# A nanobody against an IS200/IS605 family transposase

A surface that mixes charged helices with nonpolar side chains sets a binder a double problem. Covering nonpolar atoms releases water, which is favorable, but burying a charge without a partner is costly. Here a nanobody meets such a surface on an IS200/IS605 family transposase from Chitinophagaceae. All structures and binding effects are computed, and none is measured.

Target sequence: MSNTWKQSAVHVVFAPKYRQALLLPSIREHVESHMAGKIDGMDHQLMAIYAMPDHVHLLMAISMNMAPAMIMQVIKGETAHWINGQKLLPAHFEWQRGYRWFHISADRVPVVARYIRRQPEHHGQERFVDEDQRLMREQGVDFDPQYGFHEPL

Starting nanobody: QVKLEESGGGLVQAGGSLRLSCAASERTLSDFAMAWFRQAPGAEREFVAVIDWDGKKTYYADSVKGRFTISRDNAKVTVYLQMNNLKREDTAVYFCAVIFTPYLSGREKYYLYWGQGTQVTVSS

The two are predicted to dock like this:
Amino acid sequence: MSNTWKQSAVHVVFAPKYRQALLLPSIREHVESHMAGKIDGMDHQLMAIYAMPDHVHLLMAISMNMAPAMIMQVIKGETAHWINGQKLLPAHFEWQRGYRWFHISADRVPVVARYIRRQPEHHGQERFVDEDQRLMREQGVDFDPQYGFHEPL
Amino acid sequence: QVKLEESGGGLVQAGGSLRLSCAASERTLSDFAMAWFRQAPGAEREFVAVIDWDGKKTYYADSVKGRFTISRDNAKVTVYLQMNNLKREDTAVYFCAVIFTPYLSGREKYYLYWGQGTQVTVSS
Repeated sequence: MSNTWKQSAVHVVFAPKYRQALLLPSIREHVESHMAGKIDGMDHQLMAIYAMPDHVHLLMAISMNMAPAMIMQVIKGETAHWINGQKLLPAHFEWQRGYRWFHISADRVPVVARYIRRQPEHHGQERFVDEDQRLMREQGVDFDPQYGFHEPL
Repeated sequence: QVKLEESGGGLVQAGGSLRLSCAASERTLSDFAMAWFRQAPGAEREFVAVIDWDGKKTYYADSVKGRFTISRDNAKVTVYLQMNNLKREDTAVYFCAVIFTPYLSGREKYYLYWGQGTQVTVSS
């Protein structure tokens, strides 16, 4: 087993435009499976995923050959295109511009994977906006409201 | 540090049985599916069986279905492989591994943490 993934693990967070809770529980598995296929197709290694209605968490090991912007363009762009093409939602779906990209040390991978798996339990106690601010602080990044996720309508 | 430790391998005659165990060092692993793979000399590592975190879903490779049973004890963070009616082609190093995604897979690439392996040798 290669140890390269231990140097390239990332926790990624992104949300639907306007943070509308559009990723209905009824389509969650389909959306996650589609994203997993895109990640596999780019030769990255999915470690954990959870699509909450109003945001998505990914944990993956990335190939050193592809820039984060390209990776996210494929994941977000192809998934939105697929959602609309399959008419999984009653209205046109778009992602909010941007994403969080947190590098994860190898020893924290199991903890982050568990956190992602337990997203419904976690958000029984914490709003996504508060989660986003906390994750940013944990990485030593000052929160800037200009670059924060939109509040829900 | 995450560590997976297999035990229970050994030499057994064809038709015999063995029970493998794999203990995980971290309780966080009780939330995830665990699997057994095996590798015969000169061959690629192949899937044997996987069990979901709660024990309710299992999948087996066709070559072992009906003869092998995977089970788990989450209090001990341990997964087991009961191997019955062993055949010479079951001779291999058996590895336990963990998958973090919410769906089960027999594809080796989705397993990030692996044990060191335990040797099973089936003699005629």

Residues are numbered sequentially along each chain, without an antibody numbering scheme. Every swap is in the nanobody, and each mutant is compared with the baseline, the best design so far. The start is the first baseline, and it has no reliably predicted binding position.

## The CDR loops

The first mutant combines F100L, T101W and K109T in CDR3, where the old residues have no assignable partners. It ranks worse than the start. Its placement is also uncertain, so contacts cannot explain the result.

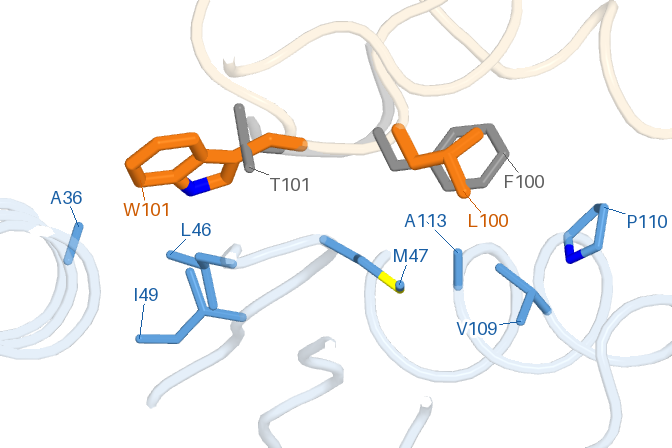
T101W and F100L near target L46, M47 and I49, with old side chains gray, new ones orange and target residues blue. Each close-up shows one of several predicted models, with close polar atoms joined by dashes; the text counts only contacts that most of the models share.

Y103N and K109S replace a ring and a positive charge in CDR3, neither with known contacts, by small polar groups. This mutant comes out behind in the prediction and still lacks a defined position on the target.

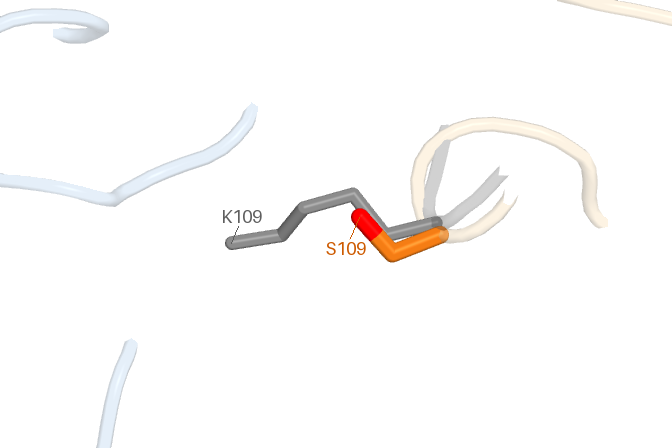
K109S, with the old binder laid onto the new pose and no target residue close enough to draw.

F32Y in CDR1 and E108Y in CDR3 put tyrosines at two more unplaced positions. Binding is predicted to be weaker. No dependable interface emerges to show why, and the start remains the baseline.

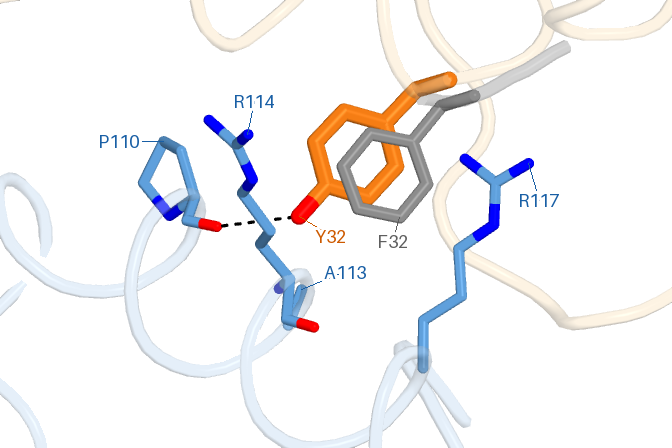
F32Y near target P110, A113, R114 and R117.

## Target W5 and the strand around M47

K57Q in CDR2 joins I99T and L112V in CDR3, again at positions without established partners. The mutant ranks far better and becomes the baseline. A defined pose appears, in which binder V112 lies against target M47 and hydrogen-bonds through its backbone to target W5. Binder Q57 and T99 make no consistent contact. The compact valine may help seat the loop, but the other swaps could matter just as much by shaping the nanobody.

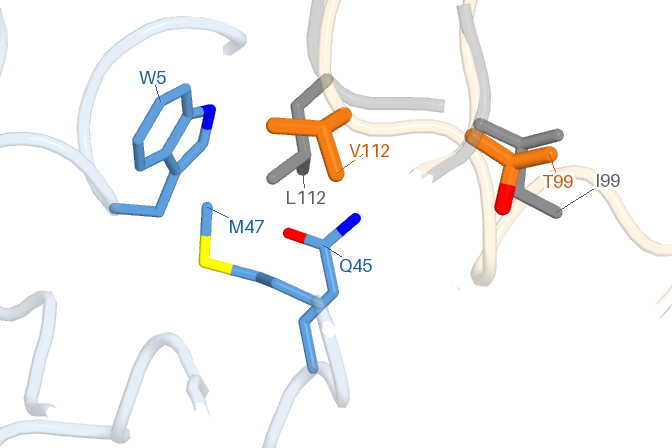
L112V and I99T near target W5, Q45 and M47.

Next come F100Y, Y110F and V112Q. Binder F100 rests on target M47, V109, P110 and A113, Y110 grazes target A36, Q45 and L46, and V112 meets target W5 and M47. The mutant is predicted to bind far more weakly, and its pose becomes unreliable. A hydroxyl and an amide may be costly against this largely nonpolar patch, though neither is tested alone.

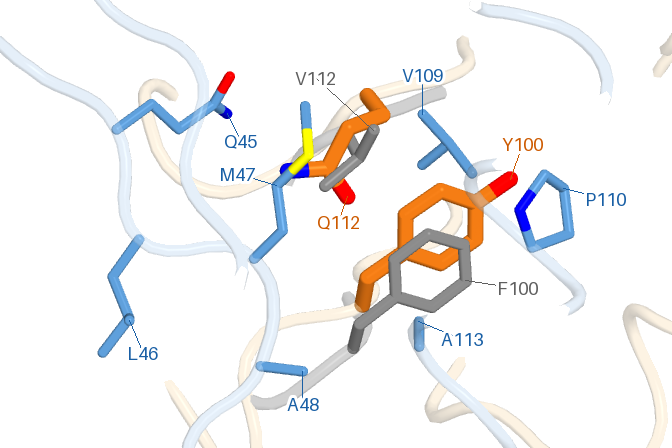
F100Y and V112Q near target M47, V109, P110 and A113.

T101D is paired with V112L. Binder T101 touches target L46 and shares a backbone-to-backbone hydrogen bond with target M47, the residue V112 also covers. This pair comes out far behind in the prediction, with no settled pose. A plausible cause is that aspartate must shed water beside nonpolar side chains without gaining a countercharge.

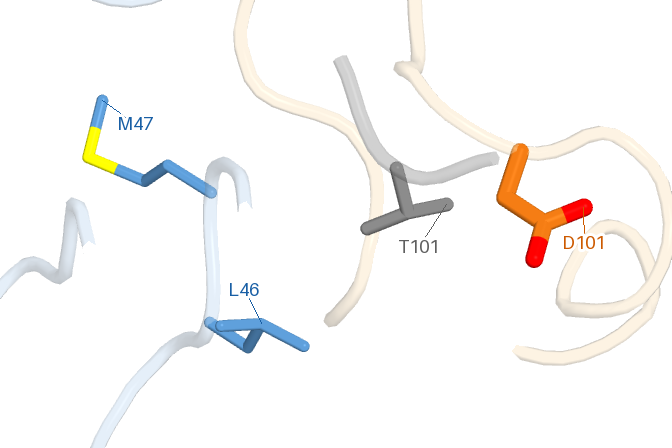
T101D, laid onto the earlier pose, beside target L46 and M47.

## The strand and its flanks

R107K and Y113F are both conservative swaps. Binder R107 forms a salt bridge with target D40, while Y113 lies on target W5 and P110. The mutant ranks worse. Binder F113 keeps the same partners and Y103 gains target A36, but K107 holds no lasting contact. Lysine keeps the charge yet may lack the reach and hydrogen-bonding geometry of arginine.

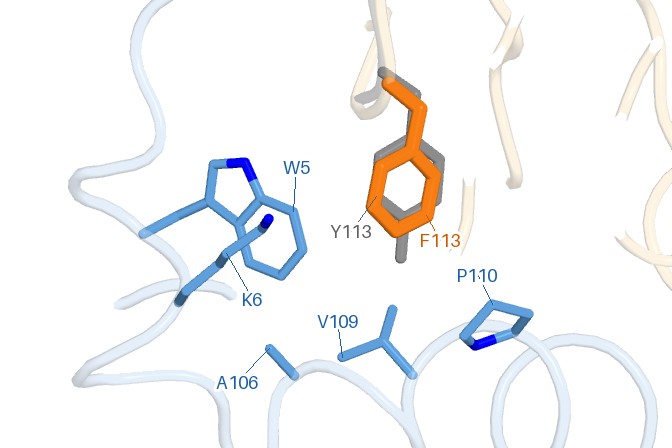
Y113F near target W5, V109 and P110.

T101I comes with S105R. Binder T101 sits at target L46 and M47, and S105 has no regular partner. Predicted binding is tighter, so both swaps enter the baseline. Binder I101 spreads across target L46, M47, A48 and I49, while R105 finds no steady partner. Elsewhere, binder W53 gains target R117, Y103 gains target E29, and F100 trades target P110 for A48. The broader nonpolar contact may explain the gain, although an indirect effect of R105 remains possible. The salt bridge from binder R107 to target D40 is lost, so it appears dispensable here.

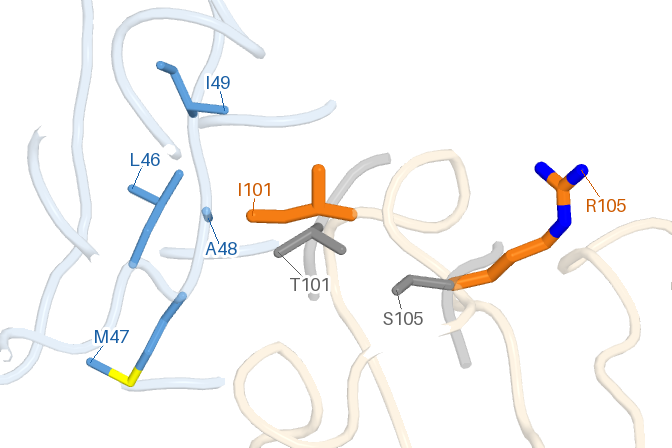
T101I and S105R, with target L46, M47, A48 and I49.

R107K is now combined with Y113R. Binder R107 only brushes target D40, while Y113 still covers target W5 and P110. The mutant ranks far worse and cannot be placed reliably. Phenylalanine preserved the contacts at 113, so exchanging the ring for a charge is the likelier cause.

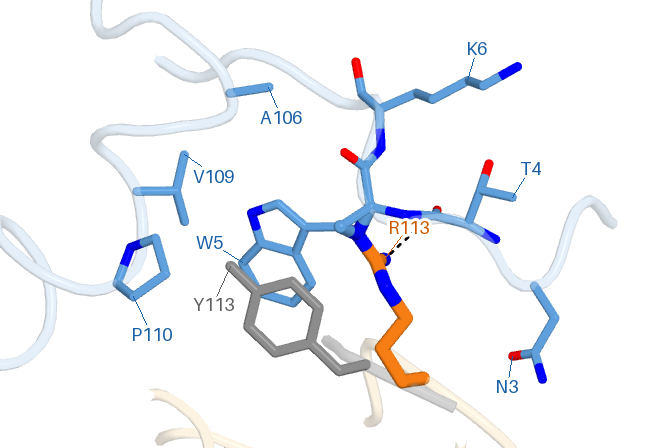
Y113R near target W5, V109 and P110.

I101D and Y111N alter two residues along the strand: binder I101 covers target L46 through I49, and the Y111 backbone hydrogen-bonds to target Q45. The prediction puts this mutant far behind, without a clear pose. Both mutants carrying D101 fare this way, consistent with a poorly solvated charge, although each includes a second swap.

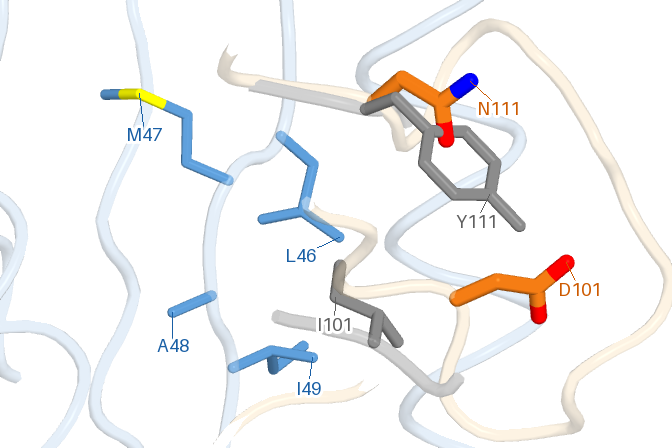
I101D and Y111N, laid onto the earlier pose, with target L46 through I49.

## Aromatic side chains around the site

F32Y, Y110W and V112L each add bulk. Binder F32 lies on target A113, R114 and R117, Y110 on target A36, and V112 on target W5 and M47. Much weaker binding is predicted, and no trustworthy pose remains. Crowding is possible, but the contacts single out none of the swaps.

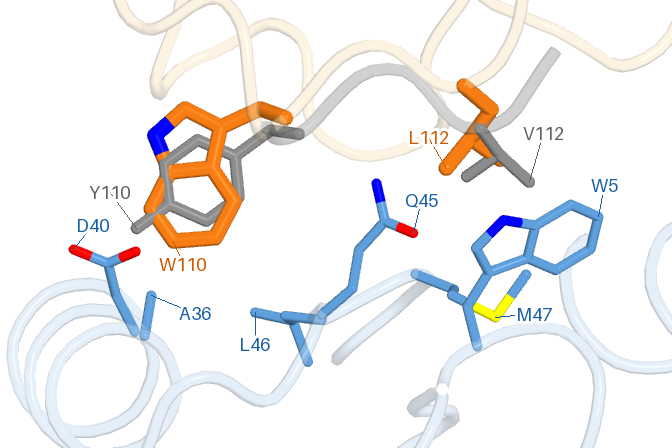
V112L and Y110W near target W5, A36, D40 and M47.

T28S, F100L and Y111L each remove bulk. Binder T28, in CDR1, touches target P110 and R114, F100 covers target M47, A48, V109 and A113, and Y111 bonds through its backbone to target Q45. The mutant ranks far worse, and its position is unresolved. Leucine may fill the space at 100 less well than a flat ring, though the other swaps could contribute.

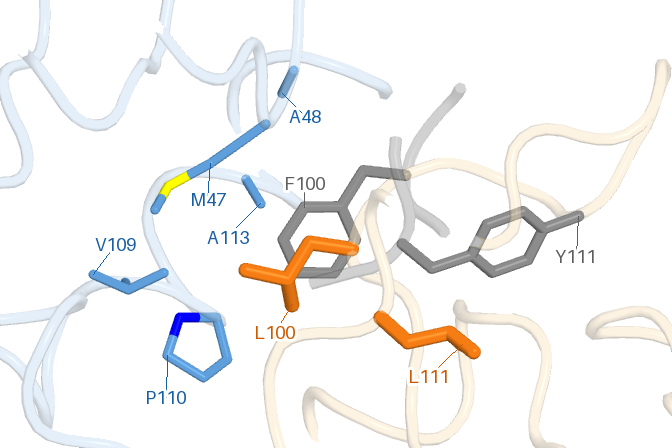
F100L and Y111L, with target M47, A48, V109 and A113.

T28S returns alongside Y103I and V112A. Binder T28 and V112 have the partners just described, while Y103 lies against target E29 and E32 and hydrogen-bonds to E32. This mutant falls far behind in the prediction and loses its defined pose. Isoleucine has no side-chain donor for that bond and alanine offers little surface, so several losses may add up.

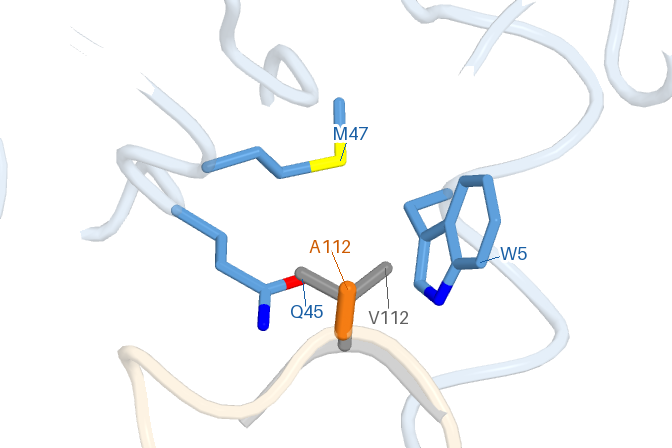
V112A, laid onto the earlier pose, near target W5, Q45 and M47.

F32Y, I101T and V112Q add polarity where binder F32 meets the target helix around R114, I101 covers the strand, and V112 meets target W5 and M47. The mutant is predicted to bind more weakly. Binder Y32 only skims target P110, T101 hydrogen-bonds to the target L46 backbone, and Q112 keeps target W5 but loses M47. Binder D31 also loses a salt bridge to target R118. New contacts, including binder Y103 on target S33 and A36, apparently do not compensate.

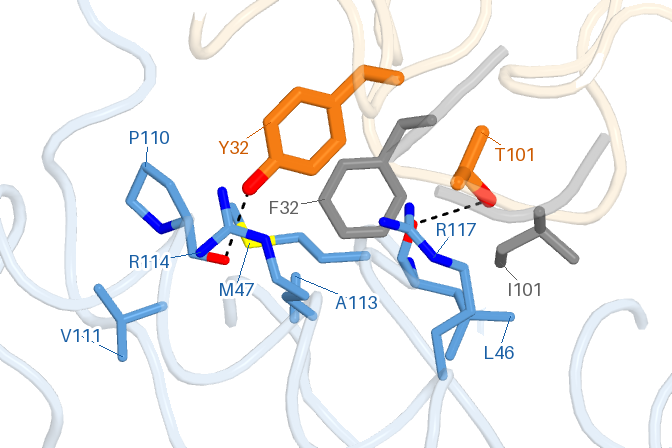
I101T and F32Y near target L46, M47, R114 and R117.

I101T is also combined with Y110W and V112L. In the baseline, binder I101 spans target L46 through I49, Y110 touches target A36, and V112 contacts target W5 and M47. The mutant ranks better and becomes the baseline.

The pose shifts. Binder W110 hydrogen-bonds to target D40 and lies across target D43, H44 and Q45, while T101 retains target L46 and L112 just reaches target Q45. Binder W53 gains target R118, Q57 gains target E29, and F32 leaves target A113 and R114. Tryptophan plausibly suits this polar edge because it combines a broad face with an NH donor. Yet Y110W and V112L ranked far worse with Y32 and I101 present, so their value depends on the surrounding residues.

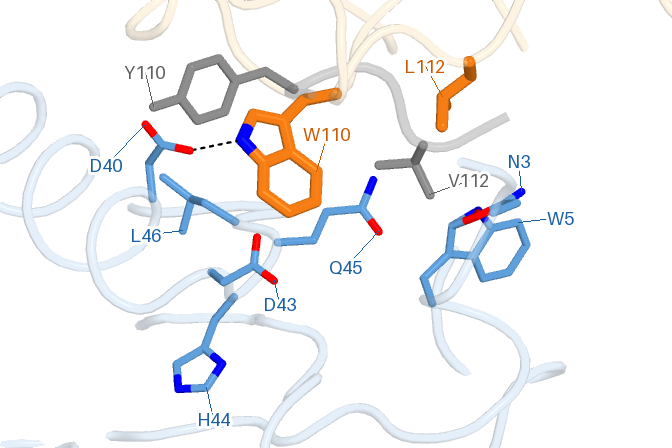
Y110W and V112L near target W5, D40, D43, H44 and Q45.

## The assembled interface

This design is the best overall. It ranks far better than the start and has a confidently predicted interface. Positions 101 and 112 have returned to their original residues, leaving K57Q, I99T, S105R and Y110W.

Final nanobody: QVKLEESGGGLVQAGGSLRLSCAASERTLSDFAMAWFRQAPGAEREFVAVIDWDGKQTYYADSVKGRFTISRDNAKVTVYLQMNNLKREDTAVYFCAVTFTPYLRGREKWYLYWGQGTQVTVSS

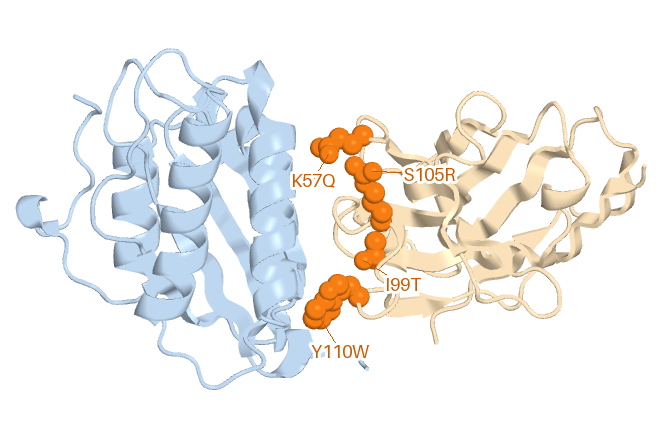
The final complex, with the target pale blue, the binder pale orange and side chains that differ from the start as orange spheres.

The predictions favor an uncharged CDR3 center over the target strand. Binder F100 supplies a ring against target W5, Q45 and M47, and position 101 takes threonine or isoleucine against target L46, depending on the pose. Binder Y103 and W110 pair aromatic surface with hydrogen bonds to target E32 and D40, respectively, while binder L104 covers target A36 and D40.

Around this center, the modelled charges are complementary. Binder R107 pairs with target D40, binder K109 with target D43, and binder D31 with target R114. Binder W53 lies against target R117 and R118.

The predictions argue against aspartate at binder position 101, lysine at 107, arginine at 113, tyrosine at 32, glutamine at 112, and giving up the rings at 100, 103 or 111. These cautions all come from combined swaps. Valine or leucine can serve at 112, provided the choice is judged together with the rest of the loop.